Mutational analysis of a nanobody directed at a Chloroflexota response regulator

The target is a response regulator from a Chloroflexota bacterium, and the sequence studied may represent one domain of the protein. The binding site spans helices and adjoining loops, where hydrophobic side chains lie among charged and polar ones. The binder is a nanobody (VHH) of 118 residues. All structures and binding effects described here derive from computation, with no experimental measurement.

Target sequence: MTSDEPEATTHNETNRQTILLVVDDDEDIGEFIAQALKDETPYQVLHVTDAARALETINSIKPSLFILDYSLPGIDGLKLADHLHLVEGLETIPIVMMSAVSPPAKEMRKRKITFLSKPFELNDLFATIEKLLAEQKK

Starting nanobody: QVQLQESGGGLVQPGGSLRLSCAASGSGFLTDPLGWYRQVPGKERELVATINSNGRASFADSARGRFTISRGNAKNTVYLQMNNLKPEDTAVYYCWSLSKRRKGEETWGQGTQVTVSS

Predicted structure:
């Protein structure tokens, strides 16, 4: 008997906290997004305001998904994404990039980042996150 | 804020080793991400390796398995040990830091040349 593991064995994902990390230098917008996610999902949501704090945060936690603003002080969201994906254990963690201005298409294609154009509907953000997290489980 | 000065570059044969040093001074050395970039003439600087405040290292694919990065806290120095060097590793190597205090501003050293040639 080589095939008696049903799909039901994957239902116990609630024991490990799914963590979303929002990186956005606008304190008001970043906190609003983080609070909306906390209100509408079972996920733990953290918000930091710059790339250096994002890189420090992953020392102690492993996010399941990153939500990055393209426009950050210091290094931009694309460069931050490169740093995050080089970290052992984070190589395949999905990234949603939020921006009012589209990054160069060439840079987006080579990084396989999901782009979300500002302004966006919160339901589009939620749907994007759920799709990306579902893809990560396979 | 951190100030950075590299040393240890030079000429080495393929398969050889070099150890680069970056002397970090100022506040933030122990808490800011630090690392190394390199630049081949005519190309953009590329990330090689980073080390964060808890000693966790990250490496570009080209460096993984051949390079190691470490901190010497007592000496305020970050080291890049480069083993099994290849001609493709020829570049100017820059020490790099990302300031938490200055909300992710970059600081760069002046660079040190590494040349891998027979």
């Amino acid at each position: 008997m080589t095939s008696d593991e049903p799909e039901a064995t994957t239902h116990n994902e609630t024991n490990r906290q799914t963590i979303l990390l929002v990186v956005d230098d606008d304190e008001d917008i970043g906190e609003f997004i983080a609070q909306a996610l906390k209100d509408e999902t079972p996920y733990q949501v953290l918000h930091v305001t710059d790339a250096a704090r994002a890189l420090e945060t992953i020392n102690s936690i492993k996010p399941s998904l990153f939500i990055l603003d393209y426009s950050l002080p210091g290094i931009d969201g694309l460069k931050l994404a490169d740093h995050l994906h080089l970290v052992e254990g984070l190589e395949t963690i999905p990234i949603v990039m939020m921006s009012a201005v589209s990054p160069p298409a060439k840079e987006m294609r080579k990084r396989k980042i999901t782009f979300l154009s500002k302004p966006f509907e919160l339901n589009d953000l939620f749907a994007t996150i759920e799709k990306l997290l579902a893809e990560q489980k396979k | 804020q951190v100030q950075l000065q590299e040393s240890g570059g030079g000429l080495v044969q393929p398969g050889g080793s070099l150890r680069l040093s970056c002397a970090a001074s100022g506040s933030g050395f122990l808490t800011d991400p630090l690392g190394w970039y390199r630049q081949v003439p005519g190309k953009e600087r590329e990330l090689v390796a980073t080390i964060n405040s808890n000693g966790r290292a990250s490496f570009a694919d080209s460096a993984r398995g051949r390079f190691t990065i470490s901190r010497g806290n007592a000496k305020n120095t970050v080291y890049l040990q480069m083993n099994n060097l290849k001609p493709e590793d020829t570049a100017v190597y820059y020490c790099w830091s990302l300031s938490k205090r200055r909300k992710g501003e970059e600081t760069w050293g002046q660079g040190t040349q590494v040349t891998v040639s027979s």

Residues are numbered sequentially along each chain, without an antibody numbering scheme. In the starting model, CDR3 places L98 against target A51, A52 and I75, while K100 and E106 form salt bridges with target E56 and K79, respectively. Binder Y37, L47 and W96 gather around target H83, P33 of CDR1 rests on target L55, and N52 of CDR2 hydrogen-bonds to target N59. Each mutant is compared with the parent sequence, meaning the best design at that point.

1. Predicted binding strength for the mutant combining S53→H and F59→W in CDR2 with K100→F in CDR3 is lower than for the parent sequence. H53 gains a hydrogen bond to target E56, while W59, like the phenylalanine before it, only grazes target L86. F100 lies against target A52, R53 and E56 but cannot keep the lysine's salt bridge. The decline cannot be assigned to any one mutation, and none is retained.

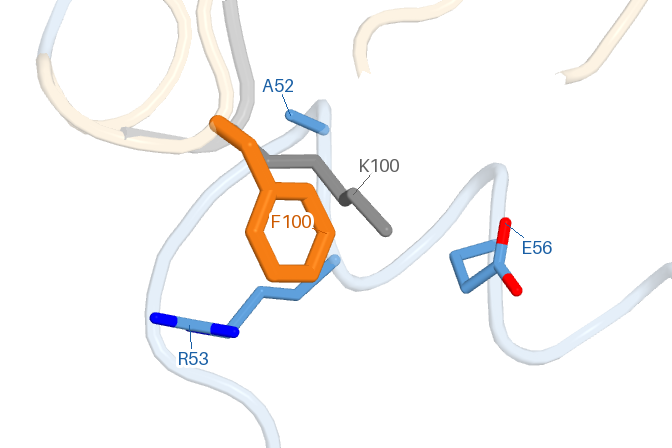
K100→F beside target A52, R53 and E56, with the old side chain in gray, the new one in orange and target residues in blue. Here and below, any dashes link polar atoms that lie close in one sampled model; a bond that most other predictions lack is treated as absent in the text.

2. With E106→T in CDR3, the modelled association with the target deteriorates sharply. The glutamate rests against target I75 and K79 and pairs with the latter's charge, whereas the mutant cannot be placed reliably on the target. Threonine is short and neutral, so loss of both reach and charge is a likely cause. E106 stays.

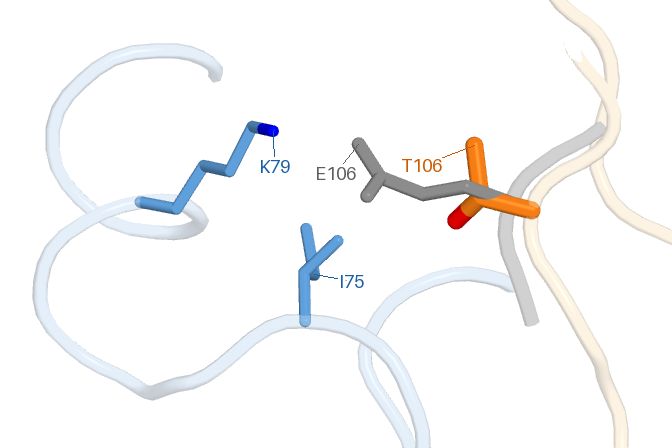
E106→T superimposed on the parent pose, with target I75 and K79.

3. For K100→L in CDR3, binding is expected to rise. Leucine gives up the salt bridge to target E56, keeps the contact with A52 and adds one with R53. A nonpolar side chain may suit the alanine methyl group and the aliphatic stem of the arginine well enough to outweigh the lost ion pair. This mutant becomes the parent sequence.

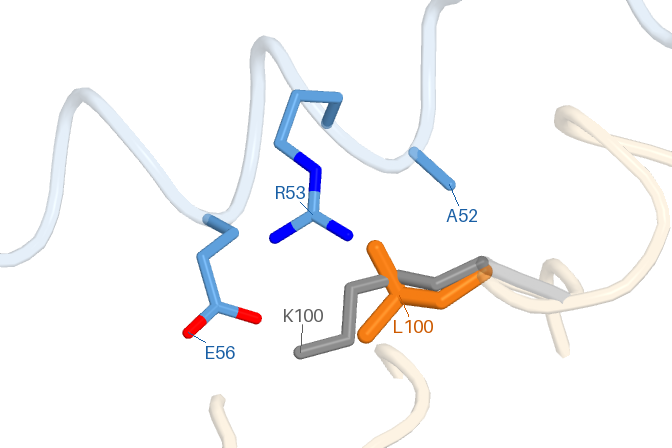
K100→L with target A52, R53 and E56.

4. Computed binding strength for the CDR3 mutant G104→L is far lower than for the parent sequence. Glycine sits lightly against target D50, A52, P73, G74 and I75, and no dependable bound arrangement emerges with leucine. The loop probably passes too close to the target here to admit a bulky side chain, and the mutation is discarded.

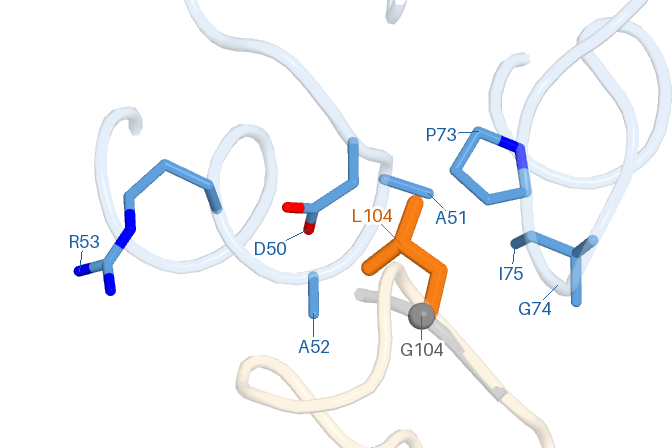
G104→L overlaid on the parent pose, among target D50 to R53 and P73 to I75.

5. With L100→Y, K103→H and G104→Q together in CDR3, the association is predicted to deteriorate greatly. In the parent sequence, L100 meets target A52 and R53, and K103 meets target D50 and P73. The mutant's placement is too uncertain to say what replaces these contacts. Crowding by Q104 would agree with the leucine result, but its effect is not isolated, and all three mutations are dropped.

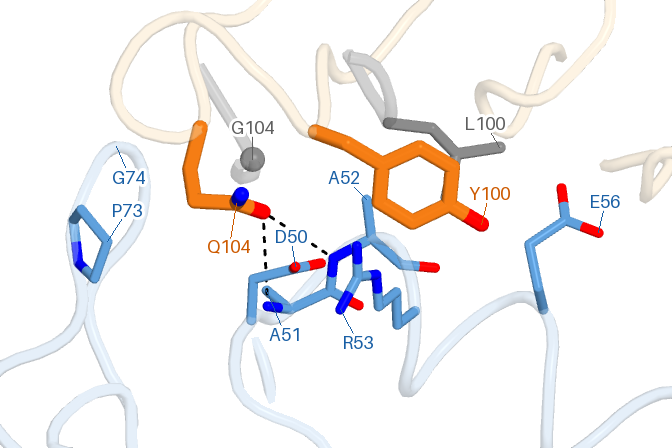
G104→Q and L100→Y with target D50 to R53, E56, P73 and G74.

6. For G104→S, the model expects binding to hold. Serine turns the glycine's slight contacts into hydrogen bonds with target D50 and the backbone of A51 and A52, so a small polar side chain appears to fit. Binder K103, however, loses its contact with target D50, which may offset the gain. The parent sequence is unchanged.

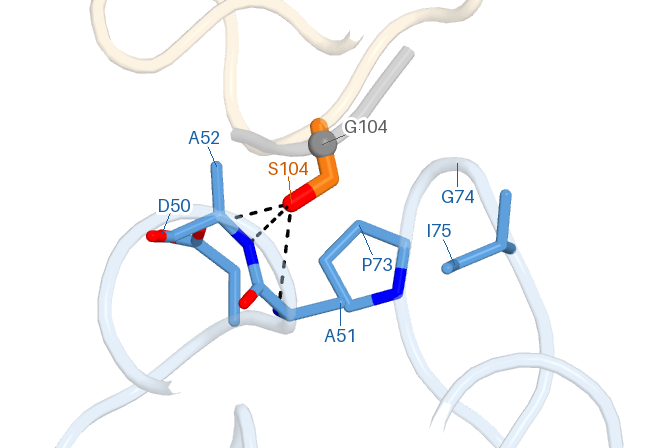
G104→S with target D50 to A52 and P73 to I75.

7. The CDR3 mutant S99→F has a far lower predicted binding strength than the parent sequence. Serine only brushes target A52, and the mutant has no reliable pose, so the contacts do not explain the loss. A large ring might disturb the loop that presents binder L98 and L100. S99 is kept.

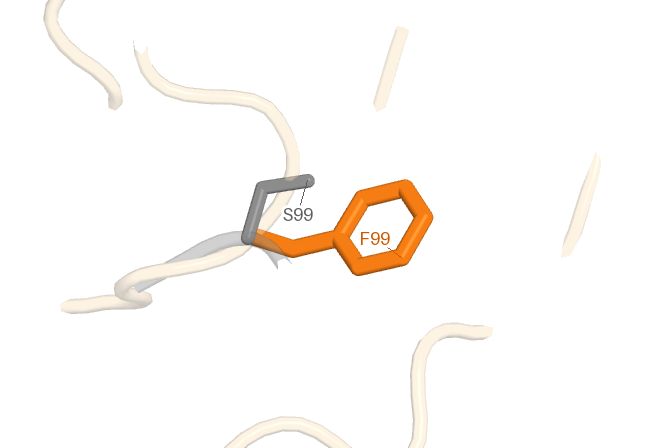
S99→F superimposed on the parent pose, with no target residue near enough to be drawn.

8. With L98→N in CDR3, the computed association weakens severely. Leucine covers the nonpolar patch formed by target A51, A52 and I75, and the asparagine mutant cannot be positioned with confidence. The two residues are of broadly similar size, which suggests that a polar amide is poorly suited to this surface. The leucine remains.

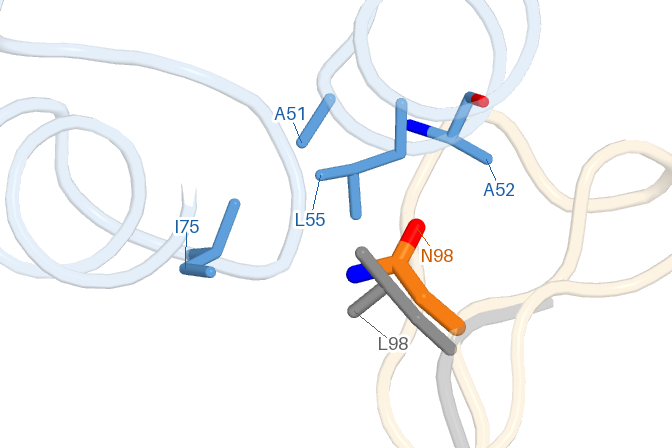
L98→N with target A51, A52, L55 and I75.

9. For S58→N in CDR2, the prediction is that binding rises. In the current parent model, serine touches only target L86, whereas asparagine lies against both L86 and V87. Its slightly greater reach plausibly gives a closer fit where the target helix runs into a loop. N58 is carried forward alongside L100.

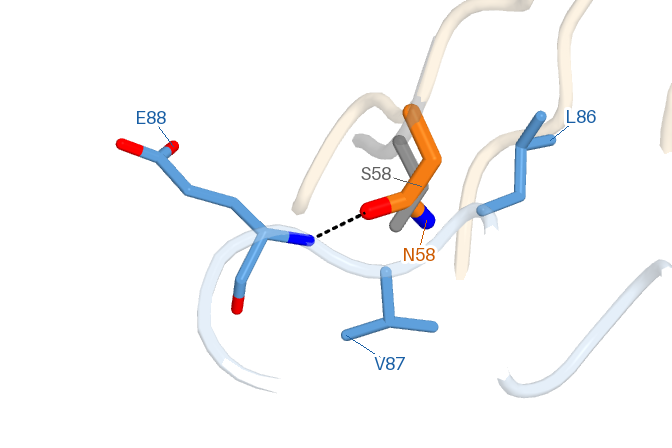
S58→N with target L86, V87 and E88.

10. Modelled binding strength for the CDR3 mutant K103→R is level with that of the parent sequence. Both side chains rest against target D50. The exchange preserves a long, positively charged residue beside an acidic one, and the guanidinium group apparently adds little. K103 is retained.

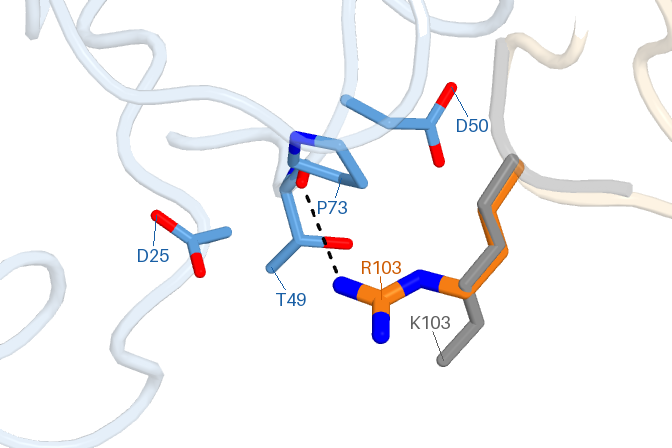
K103→R with target D25, T49, D50 and P73.

11. With N58→R, the predicted association deteriorates markedly. Arginine maintains the contacts with target L86 and V87 and adds a hydrogen bond to target N59, but binder T50 loses its contact with target L86. The long, charged side chain may disrupt neighbouring packing, although the contacts alone hardly account for so large a decline. N58 stays.

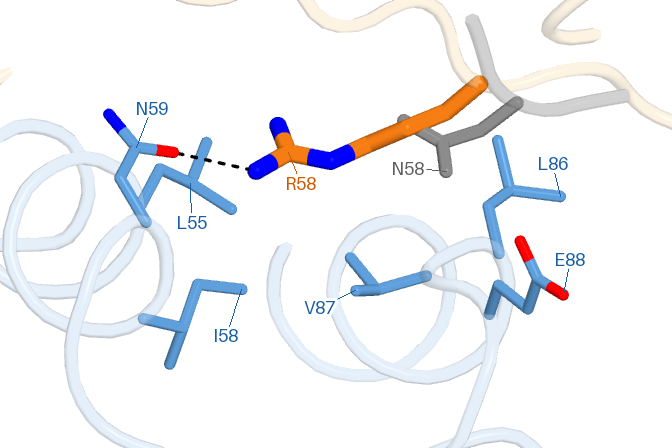
N58→R with target L55, I58, N59 and L86 to E88.

12. For S53→K and A57→G in CDR2, combined with G104→S in CDR3, the model expects binding to rise. Position 53 exchanges a hydrogen bond to target N59 for a salt bridge with target E56, while position 57 makes no persistent target contact before or after. S104 again hydrogen-bonds to target D50 and the backbone of A51 and A52, and now also presses against D50, which binder K103 leaves. Since G104→S alone is neutral in an earlier background, the gain may arise from the other mutations or from the combination. All three enter the parent sequence.

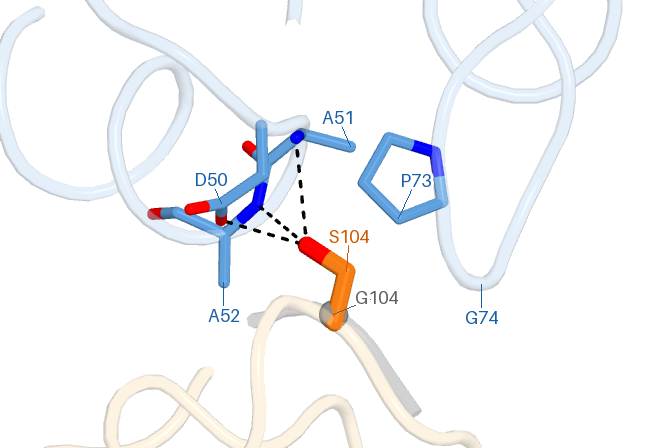
G104→S with target D50, A51, A52, P73 and G74.

13. Predicted binding strength for the CDR2 mutant F59→V is about equal to that of the parent sequence. Phenylalanine and valine both make only glancing contact with target L86, so the aromatic ring seems to contribute little to the interface. The mutation is not adopted.

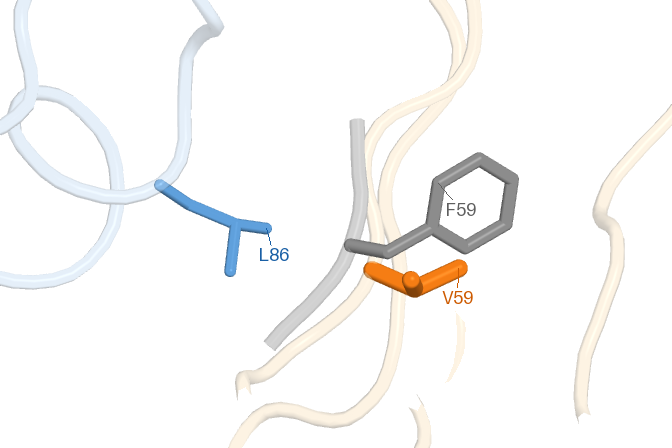
F59→V with target L86.

14. With L98→H, the modelled association becomes much weaker. No trustworthy pose replaces the one in which leucine covers target A51, A52 and I75. Histidine, like asparagine, brings polar atoms to this nonpolar patch, and its flat ring may also fit poorly. L98 is again kept.

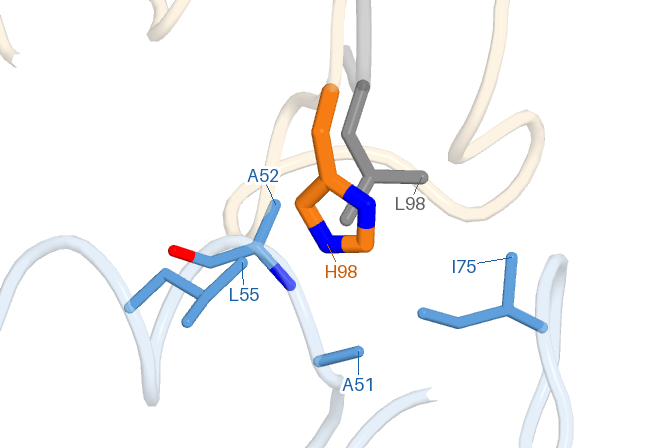
L98→H overlaid on the parent pose, with target A51, A52, L55 and I75.

15. For T31→I in CDR1 with L98→F and E106→A in CDR3, binding is expected to fall steeply. T31 only skims target E56, but the other mutations enlarge the residue facing target A51, A52 and I75 and remove the charge paired with target K79. Either could be damaging, though the mutant's binding mode is unresolved and the three effects cannot be separated. None is carried forward.

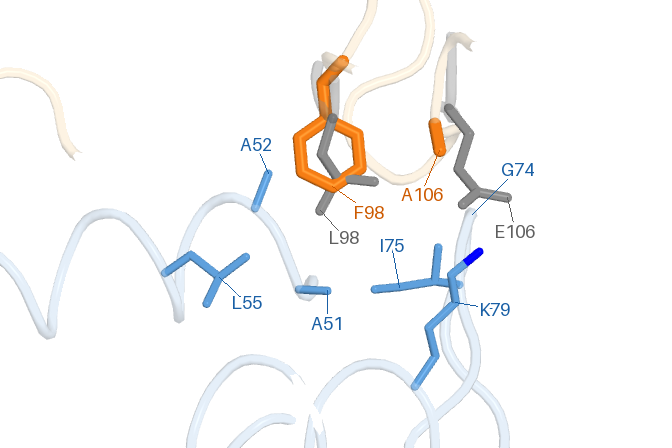
L98→F and E106→A superimposed on the parent pose, with target A51, A52, L55, G74, I75 and K79.

16. Computed binding strength for the K53→A mutant is level with that of the parent sequence. Alanine forfeits the salt bridge to target E56 and makes only faint contact with target N59. That ion pair therefore appears dispensable, and is unlikely by itself to explain the gain in mutant 12. The parent sequence keeps K53.

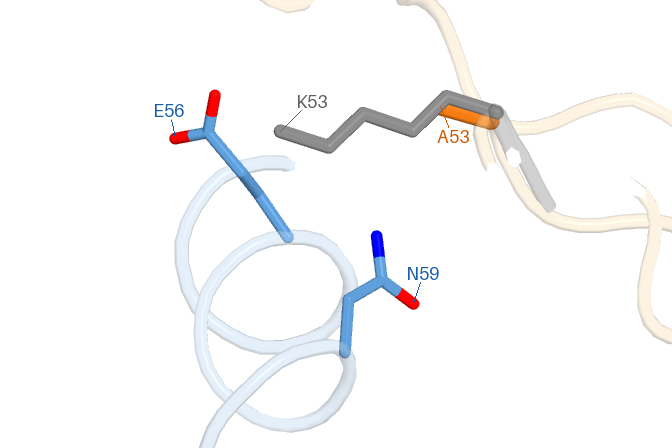
K53→A with target E56 and N59.

17. With W96→I, L100→E and S104→Y in CDR3, the association is predicted to deteriorate severely, and no credible pose is obtained. The mutations remove the ring lying against target H83, put an acid where leucine meets target A52 and R53, and replace the small hydrogen-bonding residue beside target D50 with a bulky one. Each is a plausible liability, but none is isolated, and the mutant is set aside.

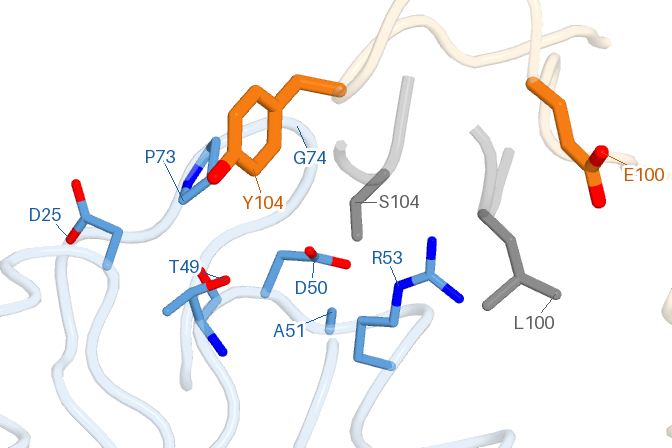
S104→Y and L100→E overlaid on the parent pose, with target D25, T49, D50, A51, R53, P73 and G74.

The best design overall is mutant 12, which differs from the start by S53→K, A57→G, S58→N, K100→L and G104→S. It is predicted to bind far better than the starting nanobody, and its interface is modelled with confidence.

Final nanobody: QVQLQESGGGLVQPGGSLRLSCAASGSGFLTDPLGWYRQVPGKERELVATINKNGRGNFADSARGRFTISRGNAKNTVYLQMNNLKPEDTAVYYCWSLSLRRKSEETWGQGTQVTVSS

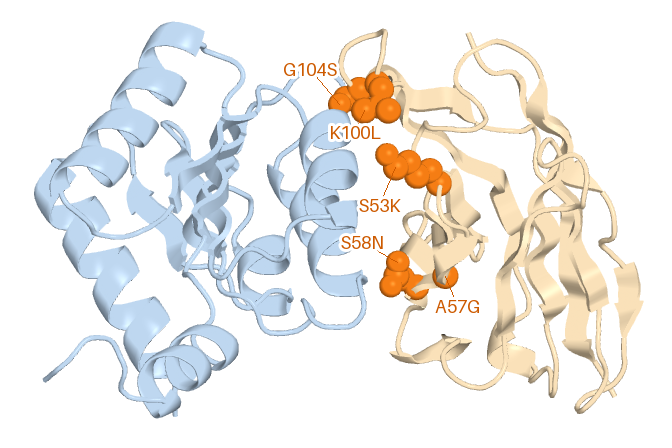
The final complex, with the target in pale blue, the binder in pale orange and side chains that differ from the start as orange spheres.

Taken together, the predictions favor a binder anchored through CDR3, with leucine at 98 on target A51, A52 and I75, glutamate at 106 paired with target K79, and leucine at 100 against target A52 and R53. Position 104 suits a small residue, either glycine or a serine that hydrogen-bonds around target D50. In CDR2, asparagine is preferred at 58, where it meets target L86 and V87 and, in the final model, hydrogen-bonds to the backbone of E88. Binder Y37, L47 and W96 around target H83, P33 on target L55, T50 on target L86 and N52 at target N59 also support the interface, although none is mutated alone.

Binder positions 53, 59 and 103 tolerate the single substitutions examined, and a salt bridge to target E56 appears optional. The predictions argue against polar residues at 98, bulky ones at 99 or 104, arginine at 58 and loss of the glutamate at 106.